Sequence changes in a minibinder against a Phytoactinopolyspora S9 family peptidase

The surface covered by the binder comprised the largely nonpolar N-terminal segment of the target and a neighbouring patch of strands and loops bearing polar and acidic side chains. The target was an S9 family peptidase from Phytoactinopolyspora, possibly a single domain of it, and the binder was an 87-residue helical minibinder. All structures and binding outcomes described here came from computational prediction, and none was measured.

Target sequence: MPVLPPGLFRRWVHMQEEDTEDIRVYRPAEYPLPPARSRDGIEFRPDGTFVRWALGPVDAPVASDEQTWSGDSEDTLRLLGPDGGTDAVLRIADLTDDVLRLRPIQG

Starting binder sequence: MKLSKEEKRKILKEYFKKNPDTKTYFQMQIIQSELPEGFKEIIKARAKAKSSEDRRKATEKIFDKYYDEFLDVAADNYDKIMKIIKQ

Backbone model:
């Protein structure tokens, strides 16, 4: 039974300016972010729900996607497809009060 | 120190009553890893649901269905769970 940090379970906004080739950087939704053309977001919920959303070029919200996520280990997550198969594997490279850094695995 | 499984169940049940997000987290982790029929039910129910609210309700129903099994597995993992909770 894997254990994930409780700080993971909040809304995260993609800070693409800080990305590296292999790391996606996210900041808390309340973090002061520079203006950007658009920003996507993610959320992991304790019930195994993963949510993905984006703001379009207008001020209206855009449709969000939901998936099931599961923990593989203390720092590894799986996003599952509708049949329960693995769509993506993500490693938590860093998690603090102010940042979430995710590394997609199997790339 | 030398708690029985029944005492561990009671302590965990009381804690989860007061800490519903922690309860939900461990319900999903235990169902996924130890209760594969419950996990299959969740995946199937989520695929059928037409809205986020319907997915949430369907998941909660299955969590309730497997609640006794969940507490049994949680009690078998008492020391690990209590270490996590105390962090």
């Amino acid at each position: 039974m894997p254990v994930l940090p409780p700080g993971l379970f909040r809304r995260w906004v993609h800070m693409q300016e800080e990305d590296t080739e292999d790391i996606r950087v996210y900041r808390p939704a309340e973090y002061p972010l520079p203006p950007a053309r658009s920003r996507d977001g993610i959320e992991f919920r304790p019930d195994g729900t993963f949510v993905r959303w984006a703001l379009g070029p207008v001020d209206a919200p855009v449709a969000s996607d939901e998936q099931t996520w599961s923990g593989d280990s203390e720092d590894t997550l799986r996003l599952l497809g509708p049949d329960g198969g693995t769509d993506a594997v993500l490693r938590i490279a860093d998690l603090t009060d102010d940042v979430l850094r995710l590394r997609p695995i199997q790339g | 120190m030398k708690l029985s499984k029944e005492e561990k169940r009671k302590i965990l049940k009381e804690y989860f009553k007061k800490n519903p997000d922690t309860k939900t987290y461990f319900q999903m982790q235990i169902i996924q890893s130890e209760l594969p029929e419950g996990f299959k039910e969740i995946i199937k129910a989520r695929a059928k649901a037409k809205s986020s609210e319907d997915r949430r309700k369907a998941t909660e129903k299955i969590f309730d269905k497997y609640y006794d099994e969940f507490l049994d597995v949680a009690a078998d993992n008492y020391d690990k769970i209590m270490k996590i909770i105390k962090q």

In the starting design, binder helix 2 lay against the target's N-terminal segment and its Pro46–Asp47 loop. Helix 3 covered target Thr68 and Leu80, while helix 4 reached target Glu66, Met1 and Val3. Each mutant was made from, and compared with, the best binder design up to that point, termed the template.

Mutant 1. Changing phenylalanine 63 to asparagine in helix 4 increased predicted affinity. The phenylalanine had rested against target Asp47, whereas the asparagine made no lasting contact. Helix 2 gained contacts with target Val3, Pro6 and Trp69, although some others, including a hydrogen bond to target Ser70, were lost. Removing a bulky nonpolar ring from beside a carboxylate may have let the binder settle more favourably. This mutant became the template.

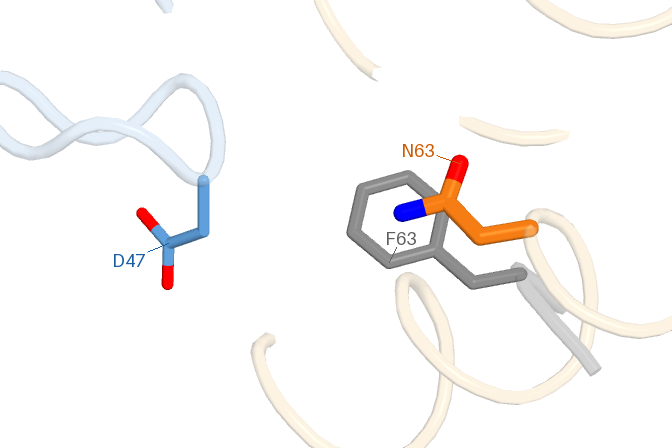
Phenylalanine 63 to asparagine beside target Asp47, with the old side chain in gray, the new one in orange and the target in blue. Dashes in these pictures mark polar contacts in a single prediction; only those that persist from model to model count as bonds in the text.

Mutant 2. Isoleucine 30 to glutamate (helix 2), together with arginine 55 to glutamine (helix 4), was predicted to bind far worse. In the template, Ile30 lay against target Met1 and Arg55 formed a salt bridge with target Glu66. The mutant could not be placed reliably on the target. A charge introduced at a nonpolar contact and the loss of an ion pair were both plausible causes.

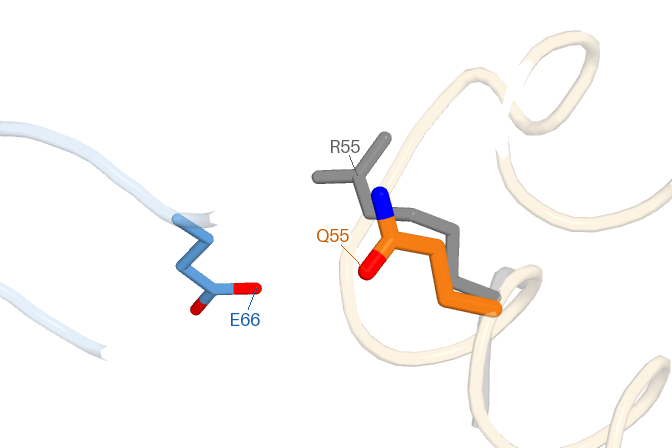
Arginine 55 to glutamine, shown with target Glu66.

Mutant 3. Glutamine 29 to lysine in helix 2 was predicted to diminish binding greatly. The glutamine had touched target Val3 and Trp69 and hydrogen-bonded to the backbone of target Leu4. The lysine instead reached target Met1 and the backbones of Pro2 and Gly71, and neighbouring contacts shifted. The new hydrogen bonds apparently did not compensate, suggesting that a neutral amide suited this site better than a long, charged side chain.

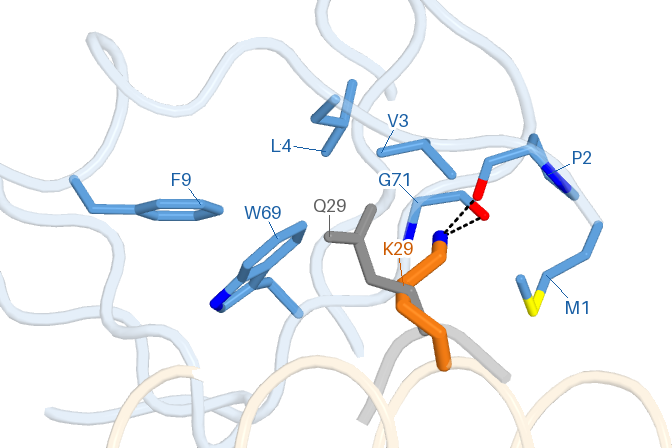
Glutamine 29 to lysine among target Met1, Pro2, Val3, Leu4, Trp69 and Gly71.

Mutant 4. With arginine 55 to glutamine alone, predicted affinity decreased sharply. The shorter, uncharged side chain only grazed target Glu66, abolishing the salt bridge, and binder Met28 lost contact with target Trp69. This pointed to an important role for the ion pair. It could also have accounted for mutant 2, leaving the effect of glutamate at position 30 unresolved.

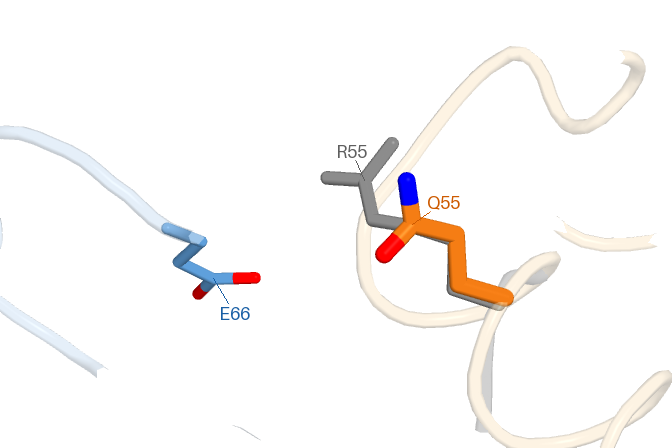
Arginine 55 to glutamine next to target Glu66.

Mutant 5. The combination of aspartate 21 to glutamate and tyrosine 25 to phenylalanine, both in helix 2, came out ahead in the prediction. The longer Glu21 packed against target Pro46, which the aspartate had scarcely reached. Phe25 gave up the tyrosine's hydrogen bond to the target Leu4 backbone, but kept target Val3, Pro6 and Phe9 and added Pro46. Fuller nonpolar packing probably outweighed the lost bond, although neither change could be credited separately. Both were carried forward in the new template.

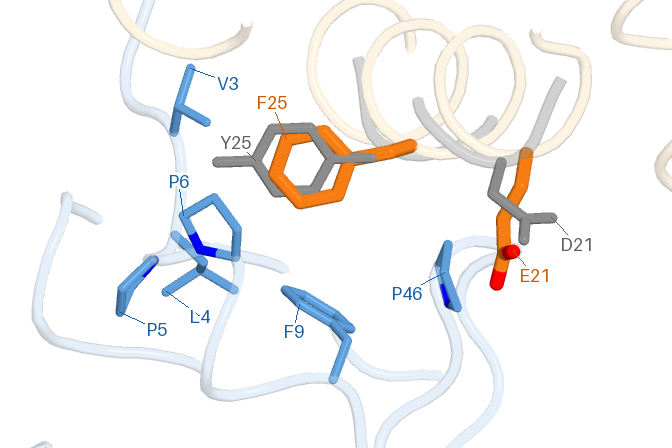
Tyrosine 25 to phenylalanine and aspartate 21 to glutamate, with target Val3, Leu4, Pro6, Phe9 and Pro46.

Mutant 6. Reverting phenylalanine 25 to tyrosine while changing phenylalanine 39 to methionine (helix 3) was predicted to be harmful. Tyr25 recovered the hydrogen bond to target Leu4 but lost target Pro46. Met39 only brushed target Thr68 and Leu80, where the aromatic ring had covered these residues and Ser70. Reduced packing at either position could have been responsible.

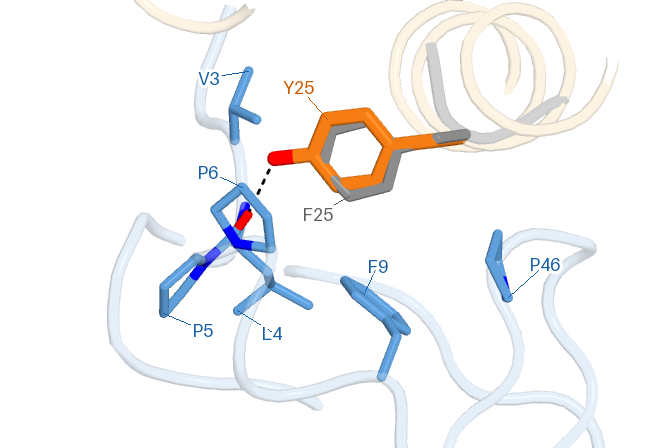
Phenylalanine 25 to tyrosine near target Val3, Leu4, Pro6, Phe9 and Pro46.

Mutant 7. Threonine 24 to isoleucine in helix 2 left predicted affinity about the same. Both side chains lay against target Pro46 and Asp47, so the threonine hydroxyl appeared dispensable. An added contact between binder Phe26 and target Val3 brought no evident benefit, and the template kept threonine.

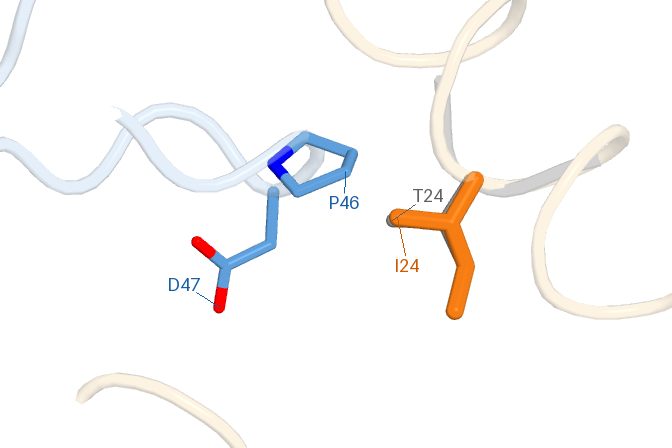
Threonine 24 to isoleucine beside target Pro46 and Asp47.

Mutant 8. A mutant carrying glutamate 34 to leucine (helix 2) and alanine 47 to valine (helix 3) came out far behind in the prediction. Both positions went from marginal to closer contact, Leu34 with target Met1 and Val47 with target Asp83. However, binder Met28 lost target Gly48, and both Met28 and Gln29 lost target Trp69. The new contacts may have displaced helix 2 from a more valuable position, and a nonpolar valine was probably a poor partner for aspartate. The individual effects were not resolved.

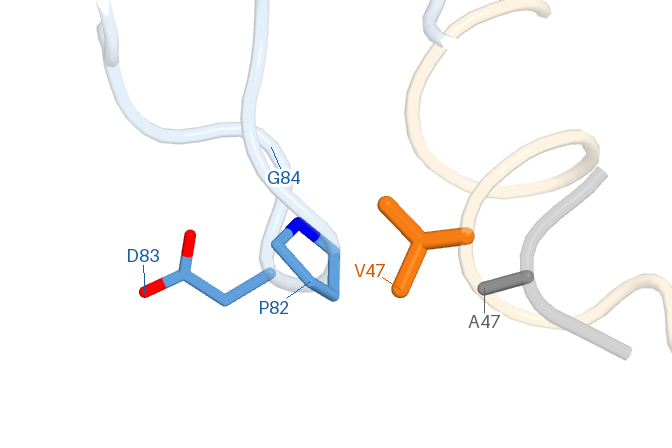
Alanine 47 to valine, shown with target Pro82, Asp83 and Gly84.

Mutant 9. Serine 33 to glycine (helix 2) with isoleucine 43 to alanine (helix 3) caused a large decrease in predicted affinity. Ser33 had contacted target Pro2, and Ile43 had rested on target Thr68. No dependable model of the mutant complex was obtained. Both changes removed interface atoms, and glycine tends to destabilize helices, so either might have contributed.

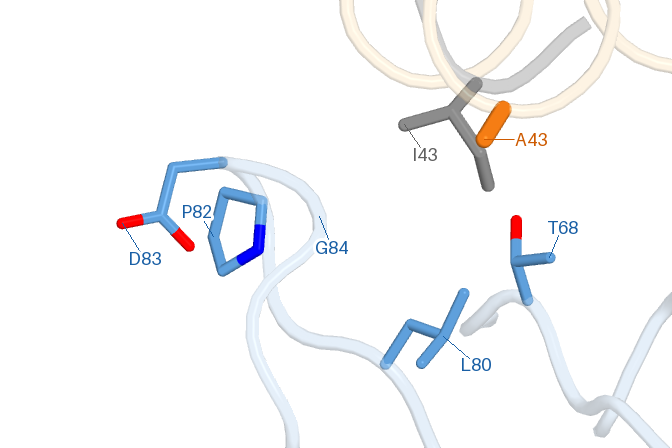
Isoleucine 43 to alanine near target Thr68, Leu80, Pro82, Asp83 and Gly84.

Mutant 10. Changing phenylalanine 25 to leucine was predicted to be very harmful. Leucine retained target Phe9 and Pro46 but no longer reached Val3 or Pro6. Binder Met28 also lost packing, and binder Gln29 lost its hydrogen bond to target Leu4. Since tyrosine and phenylalanine had both spanned target Val3, Pro6 and Phe9, this patch seemed to need the breadth of an aromatic ring as well as nonpolar character.

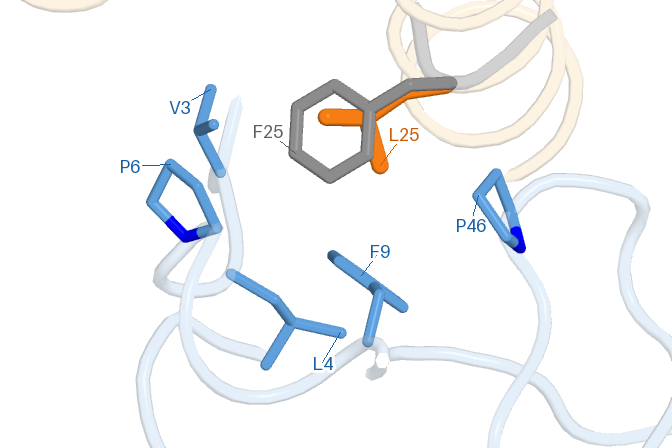
Phenylalanine 25 to leucine among target Val3, Leu4, Pro6, Phe9 and Pro46.

Mutant 11. When glutamine 29 to tyrosine was paired with serine 52 to tyrosine (helix 4), the design was predicted to bind much worse. The original side chains had hydrogen-bonded to the target's Leu4 backbone and to its Glu66, respectively. The mutant's placement was too uncertain for contacts to be assigned. A large ring may have crowded either site and disrupted its hydrogen bonding.

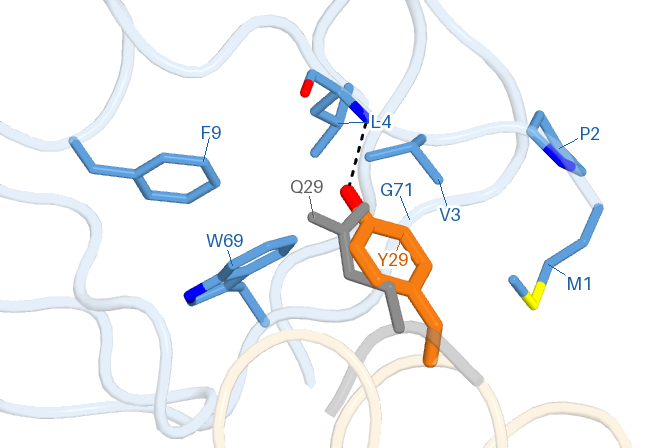
Glutamine 29 to tyrosine, with target Met1, Pro2, Val3, Leu4, Trp69 and Gly71.

Mutant 12. Isoleucine 62 to valine in helix 4 was predicted to be harmless, with no clear gain. Neither side chain engaged the target consistently, which probably explained why losing a methyl group mattered little. Binder Arg46 regained a hydrogen bond to target Thr49 that had been present at the start, but the change was not retained.

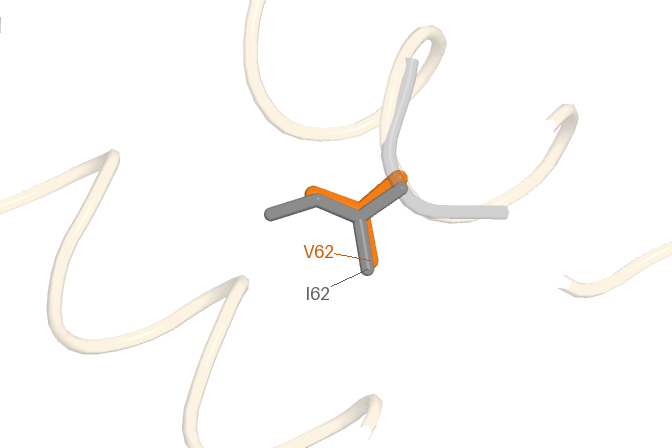
Isoleucine 62 to valine, with no target residue near enough to be drawn.

Mutant 13. Lysine 86 to asparagine, near the binder's C-terminus in helix 4, came out about level with the template in the prediction. The position had no persistent target contact before or after, and its positive charge seemed unimportant to the interface. The template was kept.

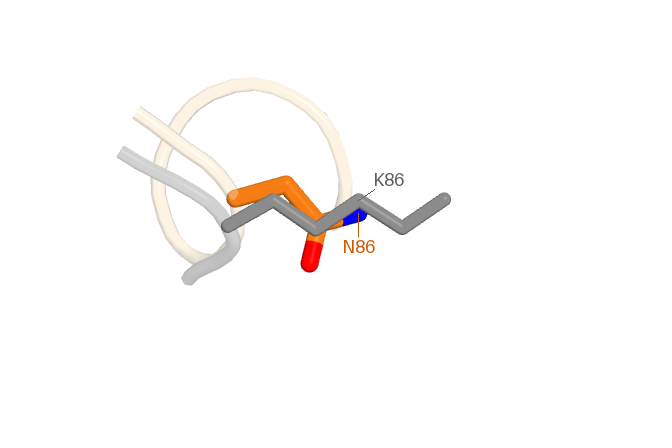
Lysine 86 to asparagine, with no target residue close enough to appear.

Mutant 14. After the change of glutamate 34 to aspartate, predicted affinity was essentially unaltered. Both acidic residues made only glancing contact with target Met1, consistent with a peripheral role. Binder Ser33 lost target Pro2 while binder Phe26 gained target Val3, with little apparent net effect. The change was not carried forward.

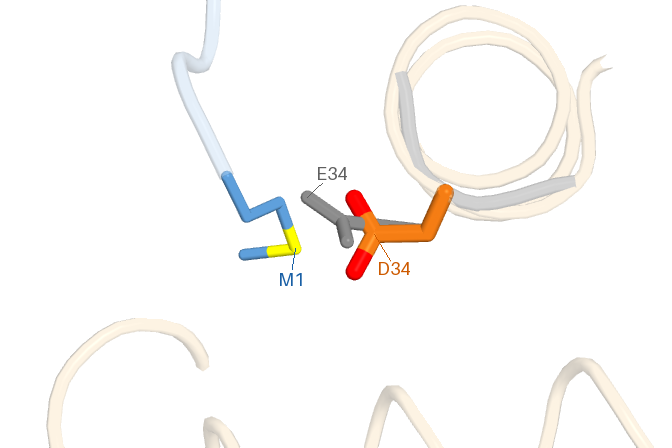
Glutamate 34 to aspartate beside target Met1.

Mutant 15. Glutamine 29 to isoleucine and glutamine 32 to methionine, both in helix 2, were together predicted to diminish binding severely. In the template, Gln29 bonded to the backbone of target Leu4, and Gln32 to the backbones of target Trp69 and Gly71. The prediction gave no trustworthy arrangement for the mutant complex. Nonpolar replacements presumably left these backbone groups without partners, although the share of each change was unknown.

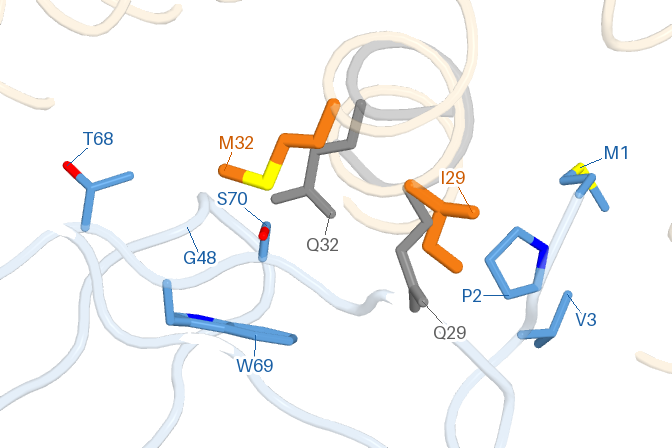
Glutamine 32 to methionine and glutamine 29 to isoleucine, with target Met1, Pro2, Val3, Thr68, Trp69 and Ser70.

Mutant 16. With phenylalanine 39 to leucine, the design fell far behind in the prediction. The ring had covered target Thr68, Ser70 and Leu80, whereas leucine merely skimmed Ser70. Binder Ile43 also shifted from target Thr68 to Leu80 and Gly84. Together with the sparse contacts of methionine in mutant 6, this suggested that the strand surface was best covered by a broad, flat side chain.

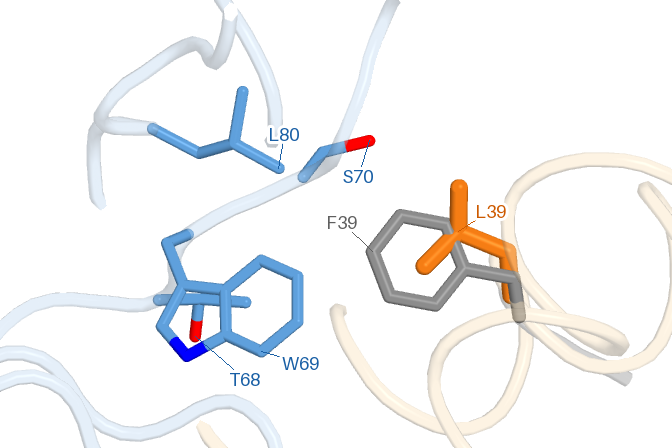
Phenylalanine 39 to leucine near target Thr68, Trp69, Ser70 and Leu80.

The best design overall was mutant 5, which was predicted to bind better than the starting design and had a confidently modelled interface. It carried aspartate 21 to glutamate, tyrosine 25 to phenylalanine and phenylalanine 63 to asparagine.

Final binder sequence: MKLSKEEKRKILKEYFKKNPETKTFFQMQIIQSELPEGFKEIIKARAKAKSSEDRRKATEKINDKYYDEFLDVAADNYDKIMKIIKQ

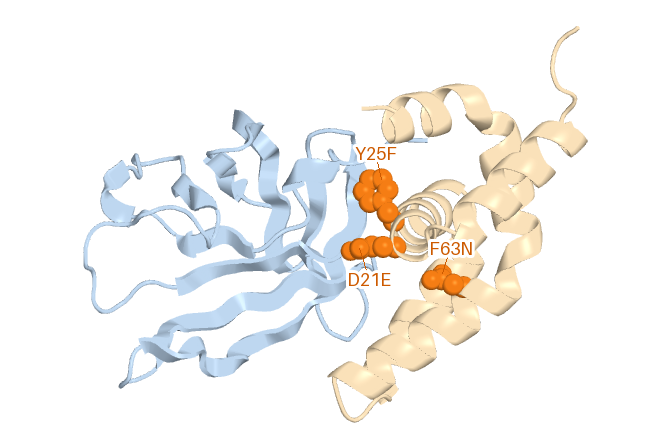
The final complex, with the target in pale blue, the binder in pale orange and the side chains that differ from the start as orange spheres.

The predictions favoured aromatic rings at binder position 25, against target Val3, Pro6, Phe9 and Pro46, and at position 39, across target Thr68, Ser70 and Leu80. They also favoured glutamine at 29, bonded to the target backbone, and arginine at 55, paired with target Glu66. Single changes supported each of these preferences, as well as that for a small polar residue over phenylalanine at 63, beside target Asp47. Support for binder Glu21, Gln32 and Ile43, and for phenylalanine over tyrosine at 25, came only from combined changes. Binder Met28 and Arg46 contacted the region of target Asp47 and Gly48 but were never varied.

Binder positions 24, 34, 62 and 86 tolerated the modest changes tried singly there. The predictions disfavoured replacing either key ring with leucine, removing the charge opposite target Glu66, or exchanging the backbone-binding glutamines for charged, bulky or nonpolar residues. They also suggested avoiding added nonpolar bulk at the rim when it came at the cost of helix 2 packing against target Trp69.